# Fitting an Antibody to a Helix and Strand Surface

The site on this phage protein poses a mixed chemical problem. A helix bearing tyrosines and lysines lies beside strands that carry both hydrophobic and polar groups. A binder, here an antibody Fv, must cover the nonpolar surface while replacing the hydrogen bonds that polar groups would otherwise make with water.

Target sequence: MLAEQAKRLARINRAALLKSKKKTYKYVKKRIVSSVEIGGSFVQFNRDEISYEAIKAIYKEGYTLQLSNEYGTTILTVIWE

Starting design: VH: QVQLVQSGAEVKKPGESVKVSCKASGYSFTRRAIHWVRQAPGQGLEWMGWIHTGNGFTQYNEKFKGRVTITADKSTSTAYMELSSLRSEDTAVYYCARRIRPSIYWGQGTTVTVSS VL: DIQMTQSPSSLSASVGDRVTITCKASQNIVLDLAWYQQKPGKAPKLLISSTSTLQSGVPSRFSGSGSGTDFTLTISSLQPEDFATYFCQQDYFNILTFGQGTKVEIK

Computed backbone of the complex, before any changes:
Amino acid sequence: MLAEQAKRLARINRAALLKSKKKTYKYVKKRIVSSVEIGGSFVQFNRDEISYEAIKAIYKEGYTLQLSNEYGTTILTVIWE
Amino acid sequence: QVQLVQSGAEVKKPGESVKVSCKASGYSFTRRAIHWVRQAPGQGLEWMGWIHTGNGFTQYNEKFKGRVTITADKSTSTAYMELSSLRSEDTAVYYCARRIRPSIYWGQGTTVTVSS
Amino acid sequence: DIQMTQSPSSLSASVGDRVTITCKASQNIVLDLAWYQQKPGKAPKLLISSTSTLQSGVPSRFSGSGSGTDFTLTISSLQPEDFATYFCQQDYFNILTFGQGTKVEIK
């Protein structure tokens, strides 16, 4: 692999990694399951850490979604009770 | 199947309060969002707030913050909206709406008239 | 600030006309977009949910489309009973936001 090819591929891969750094549907579902196991009725996330695709998928599954602002942080609350 | 029956029309003076009731019938009252929406004469619909009847979460439109209180009574399957410090601009039809996706079920509306 | 910008605010049309009404959301994320019909003295009637899902009992001349922040209600052949006011509505994290409405009047 030529050095210029490696440099170009590294830039492409860094851009893809930055785009994917947000938490996905799997992460949100794991948090929901953990909360259910201890009798919880909701979970909360920093909104900015959750991908739009995960939010849409959770919404389609029938969860109630709420946004609130707490000291400059936008909180996503996922509610099932 | 789901019916929302609201309390009757009210005539109020500026500075008074009004409390509108919304009784749900049919399936379970709990674990659902109940919204309150109003419509002034000749105007569009305006969302006031909601309550989650399962856990009591409430959220209000900032326009009404401090004047609106939304509550629910599970034993009577009834939601309430109280609007205080009434002004003439609060003259409107007030609706409760229950969201059961994909559907939304509306109450028949309660006319509140505020005049001096 | 969460807003639905609906246009036009009114329109005049004849029976048989094709009518198009648009809504634009001020937020990048729109979870559920609905269209309502309202006649004077009546509660709103849900026509379309989830952008394009026609509700039971609603005539097939009504259709909805759109994506992202831009949404459209179309009436393919206007009927006498369709003269009413139409609203879009979005669910933005359980905050209901309504368009200002479009009054469809007889020409």

All structures and outcomes here are computed, and none has been confirmed by experiment. Numbering is sequential along each chain.

## 1. Heavy-chain Arg101Glu + light-chain Phe93Tyr

With these changes, predicted binding suffers greatly. In the starting design, heavy-chain Arg101 hydrogen-bonds to the backbone of target Tyr59, Gly62 and Tyr63, while light-chain Phe93 rests against target Ile55, Leu65, Gln66, Leu67 and Leu76. The candidate cannot be placed reliably, so no new contacts explain the loss. The start remains the working design.

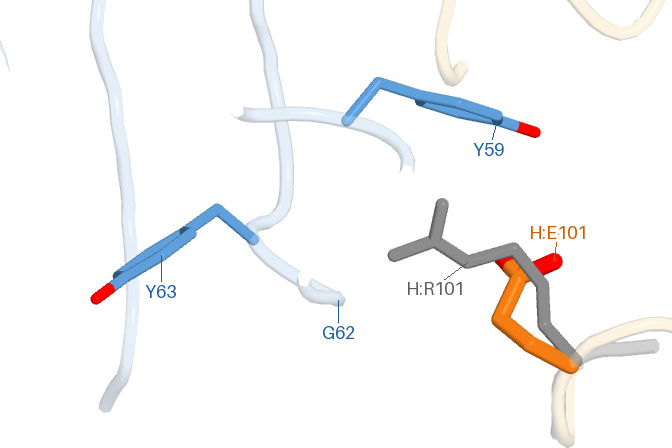
Heavy-chain Arg101Glu is overlaid on the earlier pose near target Tyr59, Gly62 and Tyr63, with the old side chain gray, the new orange and target residues blue. Only one of the repeated predictions is pictured each time, with dashes for its possible hydrogen bonds; a bond that most other predictions lack is treated as absent in the text.

## 2. Light-chain Ile29Tyr + Phe93Tyr + Asn94Ser

These changes are expected to leave the antibody binding more tightly. Light-chain Tyr29 and Tyr93 keep their predecessors' partners, target Tyr52 and the largely hydrophobic patch around Leu67, respectively. Light-chain Asn94 only grazed the strand, whereas the shorter serine hydrogen-bonds to the backbone of target Leu65.

The light-chain Val30 backbone also gains a hydrogen bond to target Tyr52, although heavy-chain His52 loses one to target Glu81. The new bonds may explain the gain, but no change is isolated. All three carry forward.

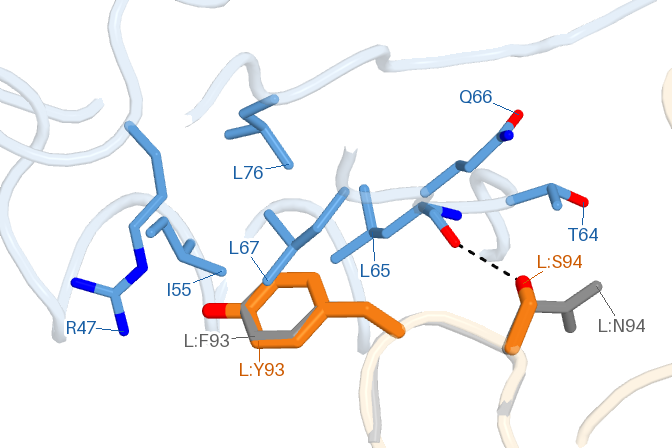
Light-chain Phe93Tyr + Asn94Ser appear beside target Ile55, Thr64, Leu65 and Leu67.

## 3. Heavy-chain Phe57Leu + light-chain Ser94Asn

According to the prediction, this pair decreases binding. Heavy-chain Phe57 lies against target Ile79, which leucine scarcely reaches, and light-chain Asn94 gives up the bond to target Leu65. Either loss could be responsible. The working design stands.

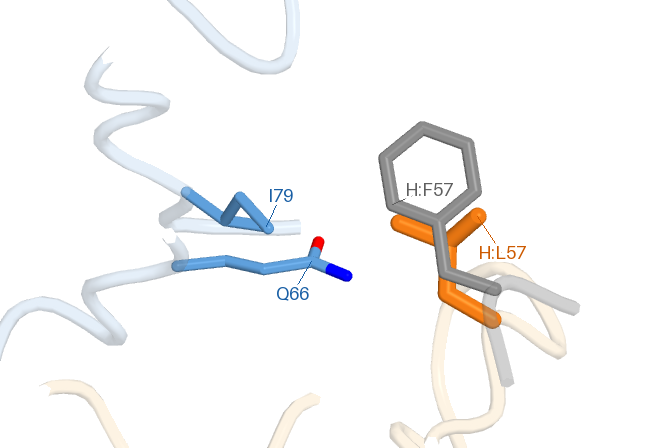
Heavy-chain Phe57Leu is shown with target Gln66 and Ile79.

## 4. Heavy-chain Asn55Asp + light-chain Asp32Glu + Ser94Thr

Consider these three changes: they severely hurt predicted binding. Beforehand, heavy-chain Asn55 skims target Glu81, light-chain Asp32 hydrogen-bonds to target Tyr59, and light-chain Ser94 holds the strand backbone. No dependable pose emerges. Charge repulsion near target Glu81 or disturbed hydrogen-bond geometry are possible causes. Nothing is kept.

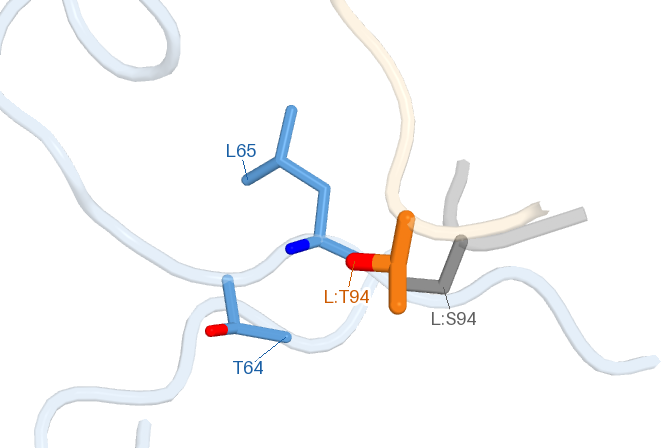
Light-chain Ser94Thr is overlaid on the earlier pose beside target Thr64 and Leu65.

## 5. Heavy-chain Arg101Lys + light-chain Asp32Arg + Asp91Ser

With these changes, the candidate's predicted binding falls far below the working design's. All three original residues touch target Tyr59, both aspartates through hydrogen bonds. The new arrangement is uncertain, but removing two carboxylates plausibly deprives the tyrosine hydroxyl of its partners. The candidate is discarded.

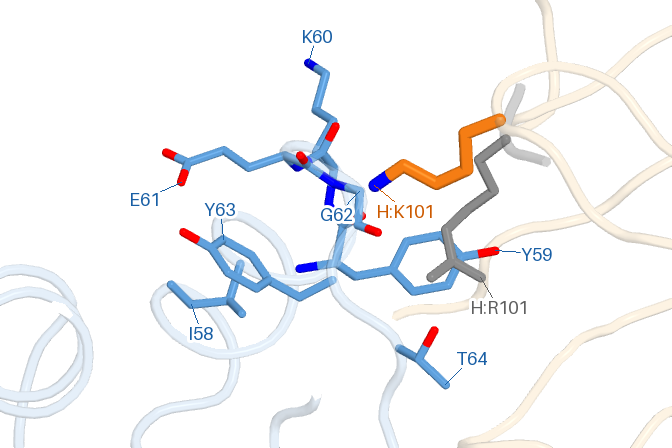
Heavy-chain Arg101Lys is overlaid on the earlier pose along target Ile58 to Thr64.

## 6. Heavy-chain Arg31Asn + light-chain Tyr93Asn

This variant is predicted to bind much worse. In the working design, heavy-chain Arg31 forms a salt bridge with target Glu81, and light-chain Tyr93 covers the hydrophobic patch. Asparagine supplies neither a charge nor a broad nonpolar face, which may be why no reliable complex results. Neither change is kept.

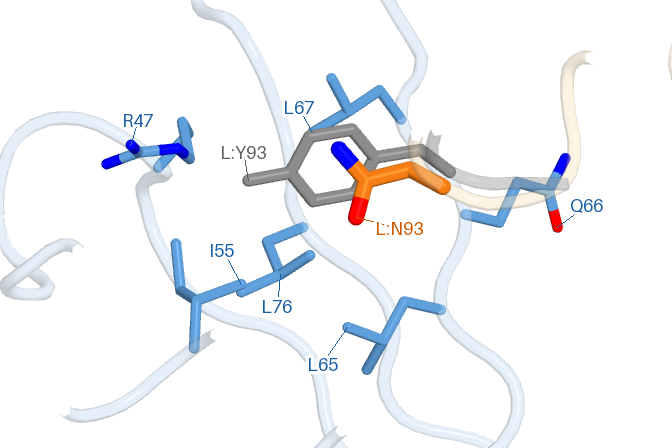
Light-chain Tyr93Asn is shown with target Ile55, Leu65, Leu67 and Leu76.

## 7. Light-chain Val30Glu + Leu31Ile + Tyr93Phe

Under these changes, modelled binding suffers badly. Light-chain Val30 bonds to target Tyr52 through its backbone, light-chain Leu31 lies along target Tyr52, Ile55, Lys56 and Tyr59, and light-chain Tyr93 covers the patch. Added charge or altered branching might fit the helix poorly, but without a trustworthy pose the cause stays open. The working design stands.

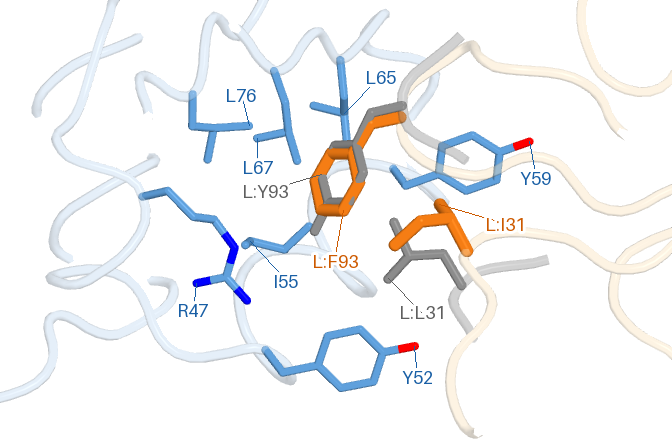
Light-chain Tyr93Phe + Leu31Ile appear with target Tyr52, Ile55, Tyr59 and Leu67.

## 8. Heavy-chain Arg101Gly + light-chain Val30Ile

This pair is expected to tighten binding. Heavy-chain Gly101 gives up the arginine's contacts with target Tyr59 and Tyr63, while light-chain Ile30 keeps the backbone bond to target Tyr52. Heavy-chain Arg99 now leans on target Tyr59, and light-chain Leu31 trades target Tyr52, Ile55 and Lys56 for Leu65. The benefit may therefore come from neighbors settling differently. Both changes carry forward.

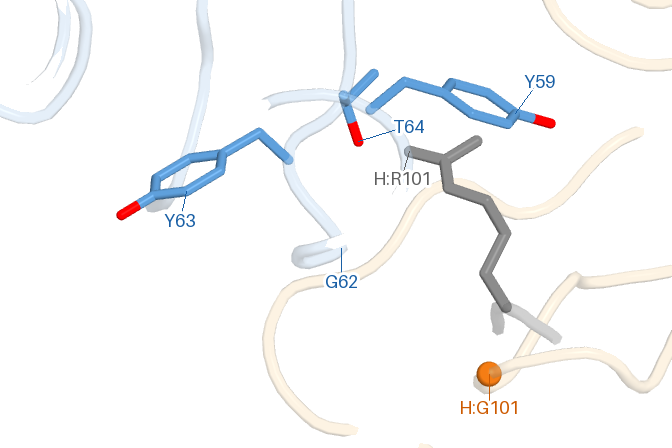
Heavy-chain Arg101Gly is shown with target Tyr59, Gly62, Tyr63 and Thr64.

## 9. Heavy-chain Arg31Lys + light-chain Asp32Lys

According to the prediction, these changes sharply decrease binding. Heavy-chain Arg31 now only brushes target Trp80 and Glu81, whereas light-chain Asp32 still hydrogen-bonds to target Tyr59. The candidate has no convincing pose. Replacing a hydrogen-bond acceptor with a positive charge near target Lys56 and Lys60 is a plausible cause. Both changes are dropped.

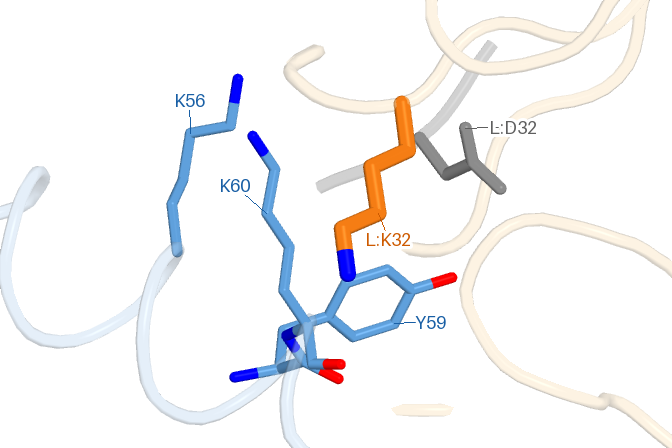
Light-chain Asp32Lys is overlaid on the earlier pose near target Lys56, Tyr59 and Lys60.

## 10. Heavy-chain Trp50Phe + Phe57Trp

Consider this exchange of rings: it leaves predicted binding about the same. Heavy-chain Phe50 retains the contacts with target Thr64 and Gln66, and heavy-chain Trp57 keeps target Ile79 while trading Phe42 for Thr77. These strands seem to accept either ring arrangement. The working design is unchanged.

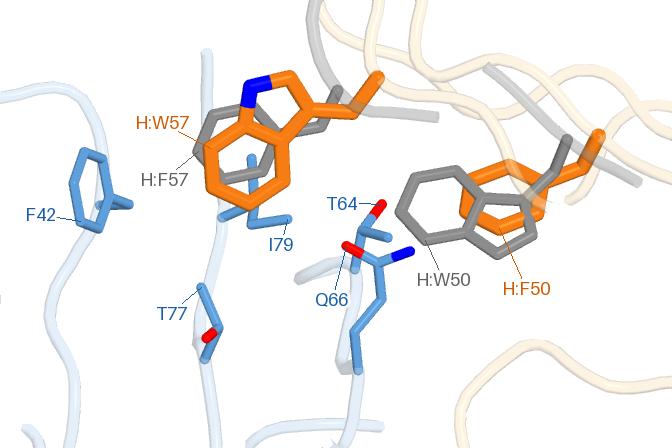
Heavy-chain Trp50Phe + Phe57Trp appear with target Phe42, Thr64, Gln66, Thr77 and Ile79.

## 11. Heavy-chain Thr53Leu + Gly101Glu

With this pair, the candidate's predicted binding rises above the working design's. Heavy-chain position 53 makes no persistent target contact before or after. Heavy-chain Glu101 reaches target Lys60, a plausible charge match, and heavy-chain Arg99 gains hydrogen bonds to the backbone of target Tyr59 and Tyr63. Both changes carry forward.

Heavy-chain Glu101 and light-chain Tyr93 fared poorly together in candidate 1, so their value apparently depends on the surrounding residues.

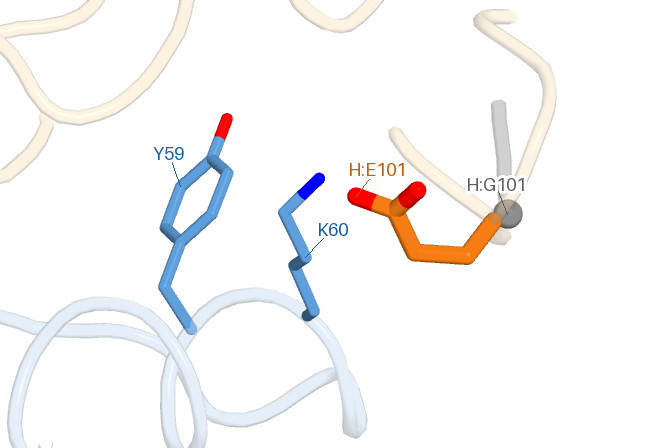
Heavy-chain Gly101Glu is shown with target Tyr59 and Lys60.

## 12. Heavy-chain Ser103Asn + light-chain Tyr29Ile + Tyr93Phe

This variant is expected to bind far worse. Heavy-chain position 103 has no lasting target contact in either form, light-chain Ile29 still meets target Tyr52, and light-chain Phe93 exchanges target Gln66 for Arg47. These modest differences hardly explain the drop. Heavy-chain Arg99, however, loses its bonds to the target backbone, suggesting an indirect effect. Nothing is kept.

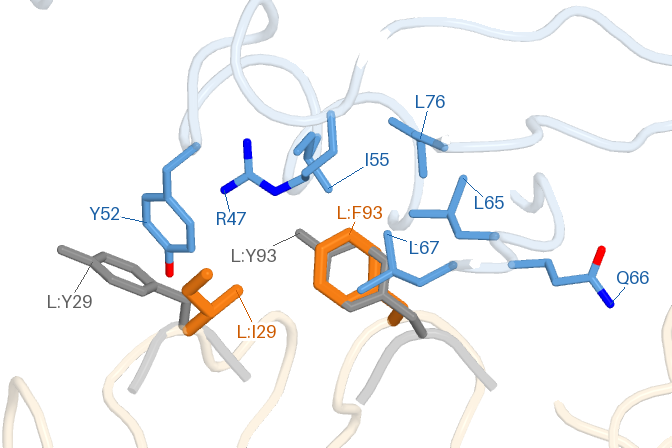
Light-chain Tyr29Ile + Tyr93Phe appear with target Arg47, Tyr52, Gln66 and Leu67.

## 13. Heavy-chain Arg31Gly + Asn55Thr + light-chain Tyr93Phe

With these changes, predicted binding is essentially unaffected. Heavy-chain position 31 still only grazes target Trp80, and heavy-chain Thr55 preserves the asparagine's bonds to the backbone of target Glu81. Light-chain Phe93 loses target Gln66 but keeps the hydrophobic contacts, while heavy-chain His52 regains its bond to target Glu81. Phenylalanine thus seems tolerable here and may not alone explain candidate 12. The working design stands.

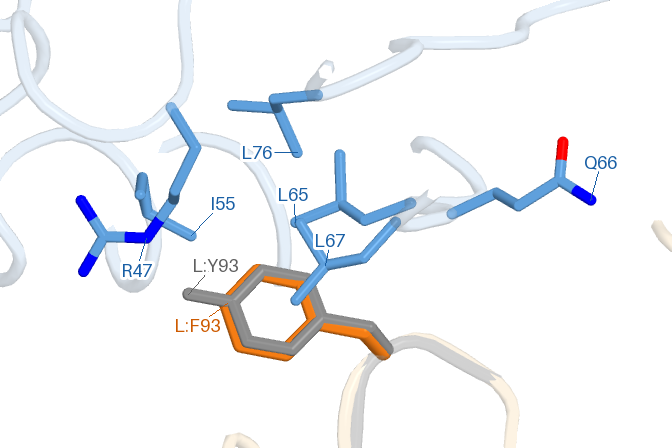
Light-chain Tyr93Phe is shown with target Ile55, Leu65, Gln66, Leu67 and Leu76.

## 14. Heavy-chain Arg32Ser + Arg99Trp

This pair is expected to leave the antibody binding less tightly. Heavy-chain Arg32 rests on target Gly62, whereas serine merely brushes target Thr64. Heavy-chain Trp99 hardly meets target Tyr59 and makes none of the arginine's hydrogen bonds, perhaps because a rigid indole cannot imitate a flexible side chain with several donors. Neither change is kept.

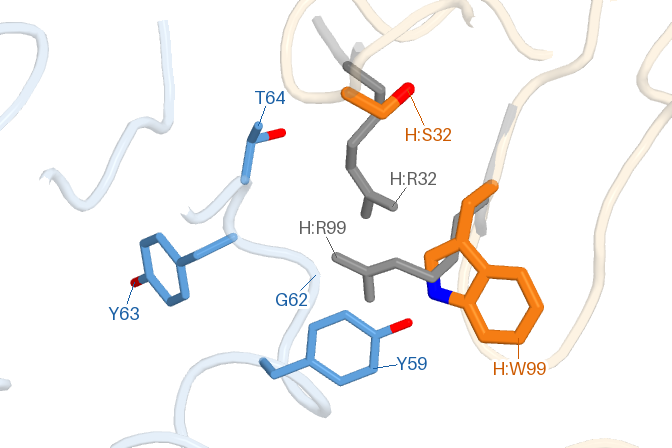
Heavy-chain Arg32Ser + Arg99Trp appear with target Tyr59, Gly62, Tyr63 and Thr64.

## 15. Heavy-chain Arg99Leu + light-chain Asp91Tyr

According to the prediction, these changes greatly decrease binding. Heavy-chain Leu99 loses steady contact with the target, and light-chain Tyr91 touches target Tyr59 without the aspartate's hydrogen bond. Packing alone apparently cannot replace the polar network around this tyrosine. The candidate is discarded.

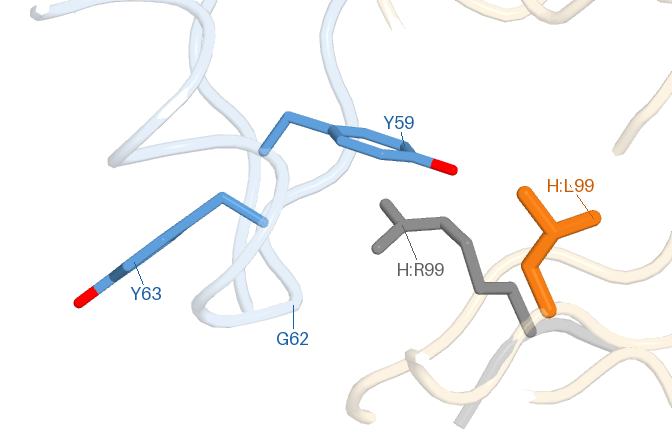
Heavy-chain Arg99Leu is shown with target Tyr59, Gly62 and Tyr63.

## What this target wants

Candidate 11 is the best design overall, predicted to bind far better than the start and with a confidently modelled interface. It carries heavy-chain Thr53Leu + Arg101Glu and light-chain Ile29Tyr + Val30Ile + Phe93Tyr + Asn94Ser.

Final design: VH: QVQLVQSGAEVKKPGESVKVSCKASGYSFTRRAIHWVRQAPGQGLEWMGWIHLGNGFTQYNEKFKGRVTITADKSTSTAYMELSSLRSEDTAVYYCARRIEPSIYWGQGTTVTVSS VL: DIQMTQSPSSLSASVGDRVTITCKASQNYILDLAWYQQKPGKAPKLLISSTSTLQSGVPSRFSGSGSGTDFTLTISSLQPEDFATYFCQQDYYSILTFGQGTKVEIK

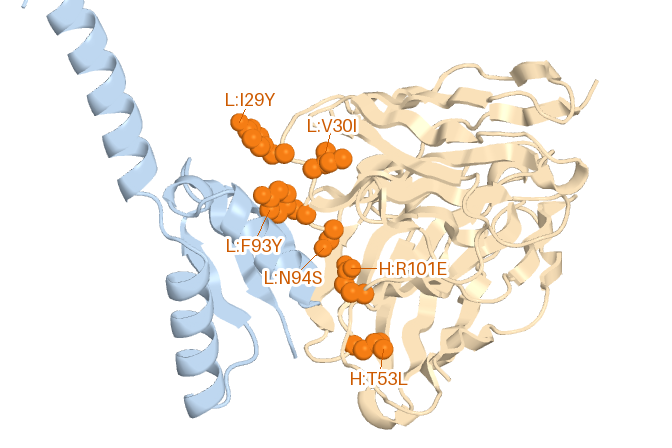
The final complex shows the target in pale blue, the binder in pale orange and the side chains that differ from the start as orange spheres.

Because the changes came in groups, individual preferences are inferences. The predictions favor surrounding target Tyr59 with hydrogen-bond partners: arginine at heavy-chain 99 and aspartates at light-chain 32 and 91. They favor aromatic rings at light-chain 93, over the hydrophobic patch, and at heavy-chain 50 and 57, over the strands. Small polar residues suit the exposed target backbone, with serine at light-chain 94 and asparagine or threonine at heavy-chain 55. Along the helix, the favored design places light-chain Tyr29 and Leu31 on nonpolar surface and heavy-chain Glu101 beside target Lys60.

The predictions argue against positive charge at light-chain 32, hydrophobic replacements for heavy-chain Arg99, and loss of the rings at light-chain 93 or heavy-chain 57.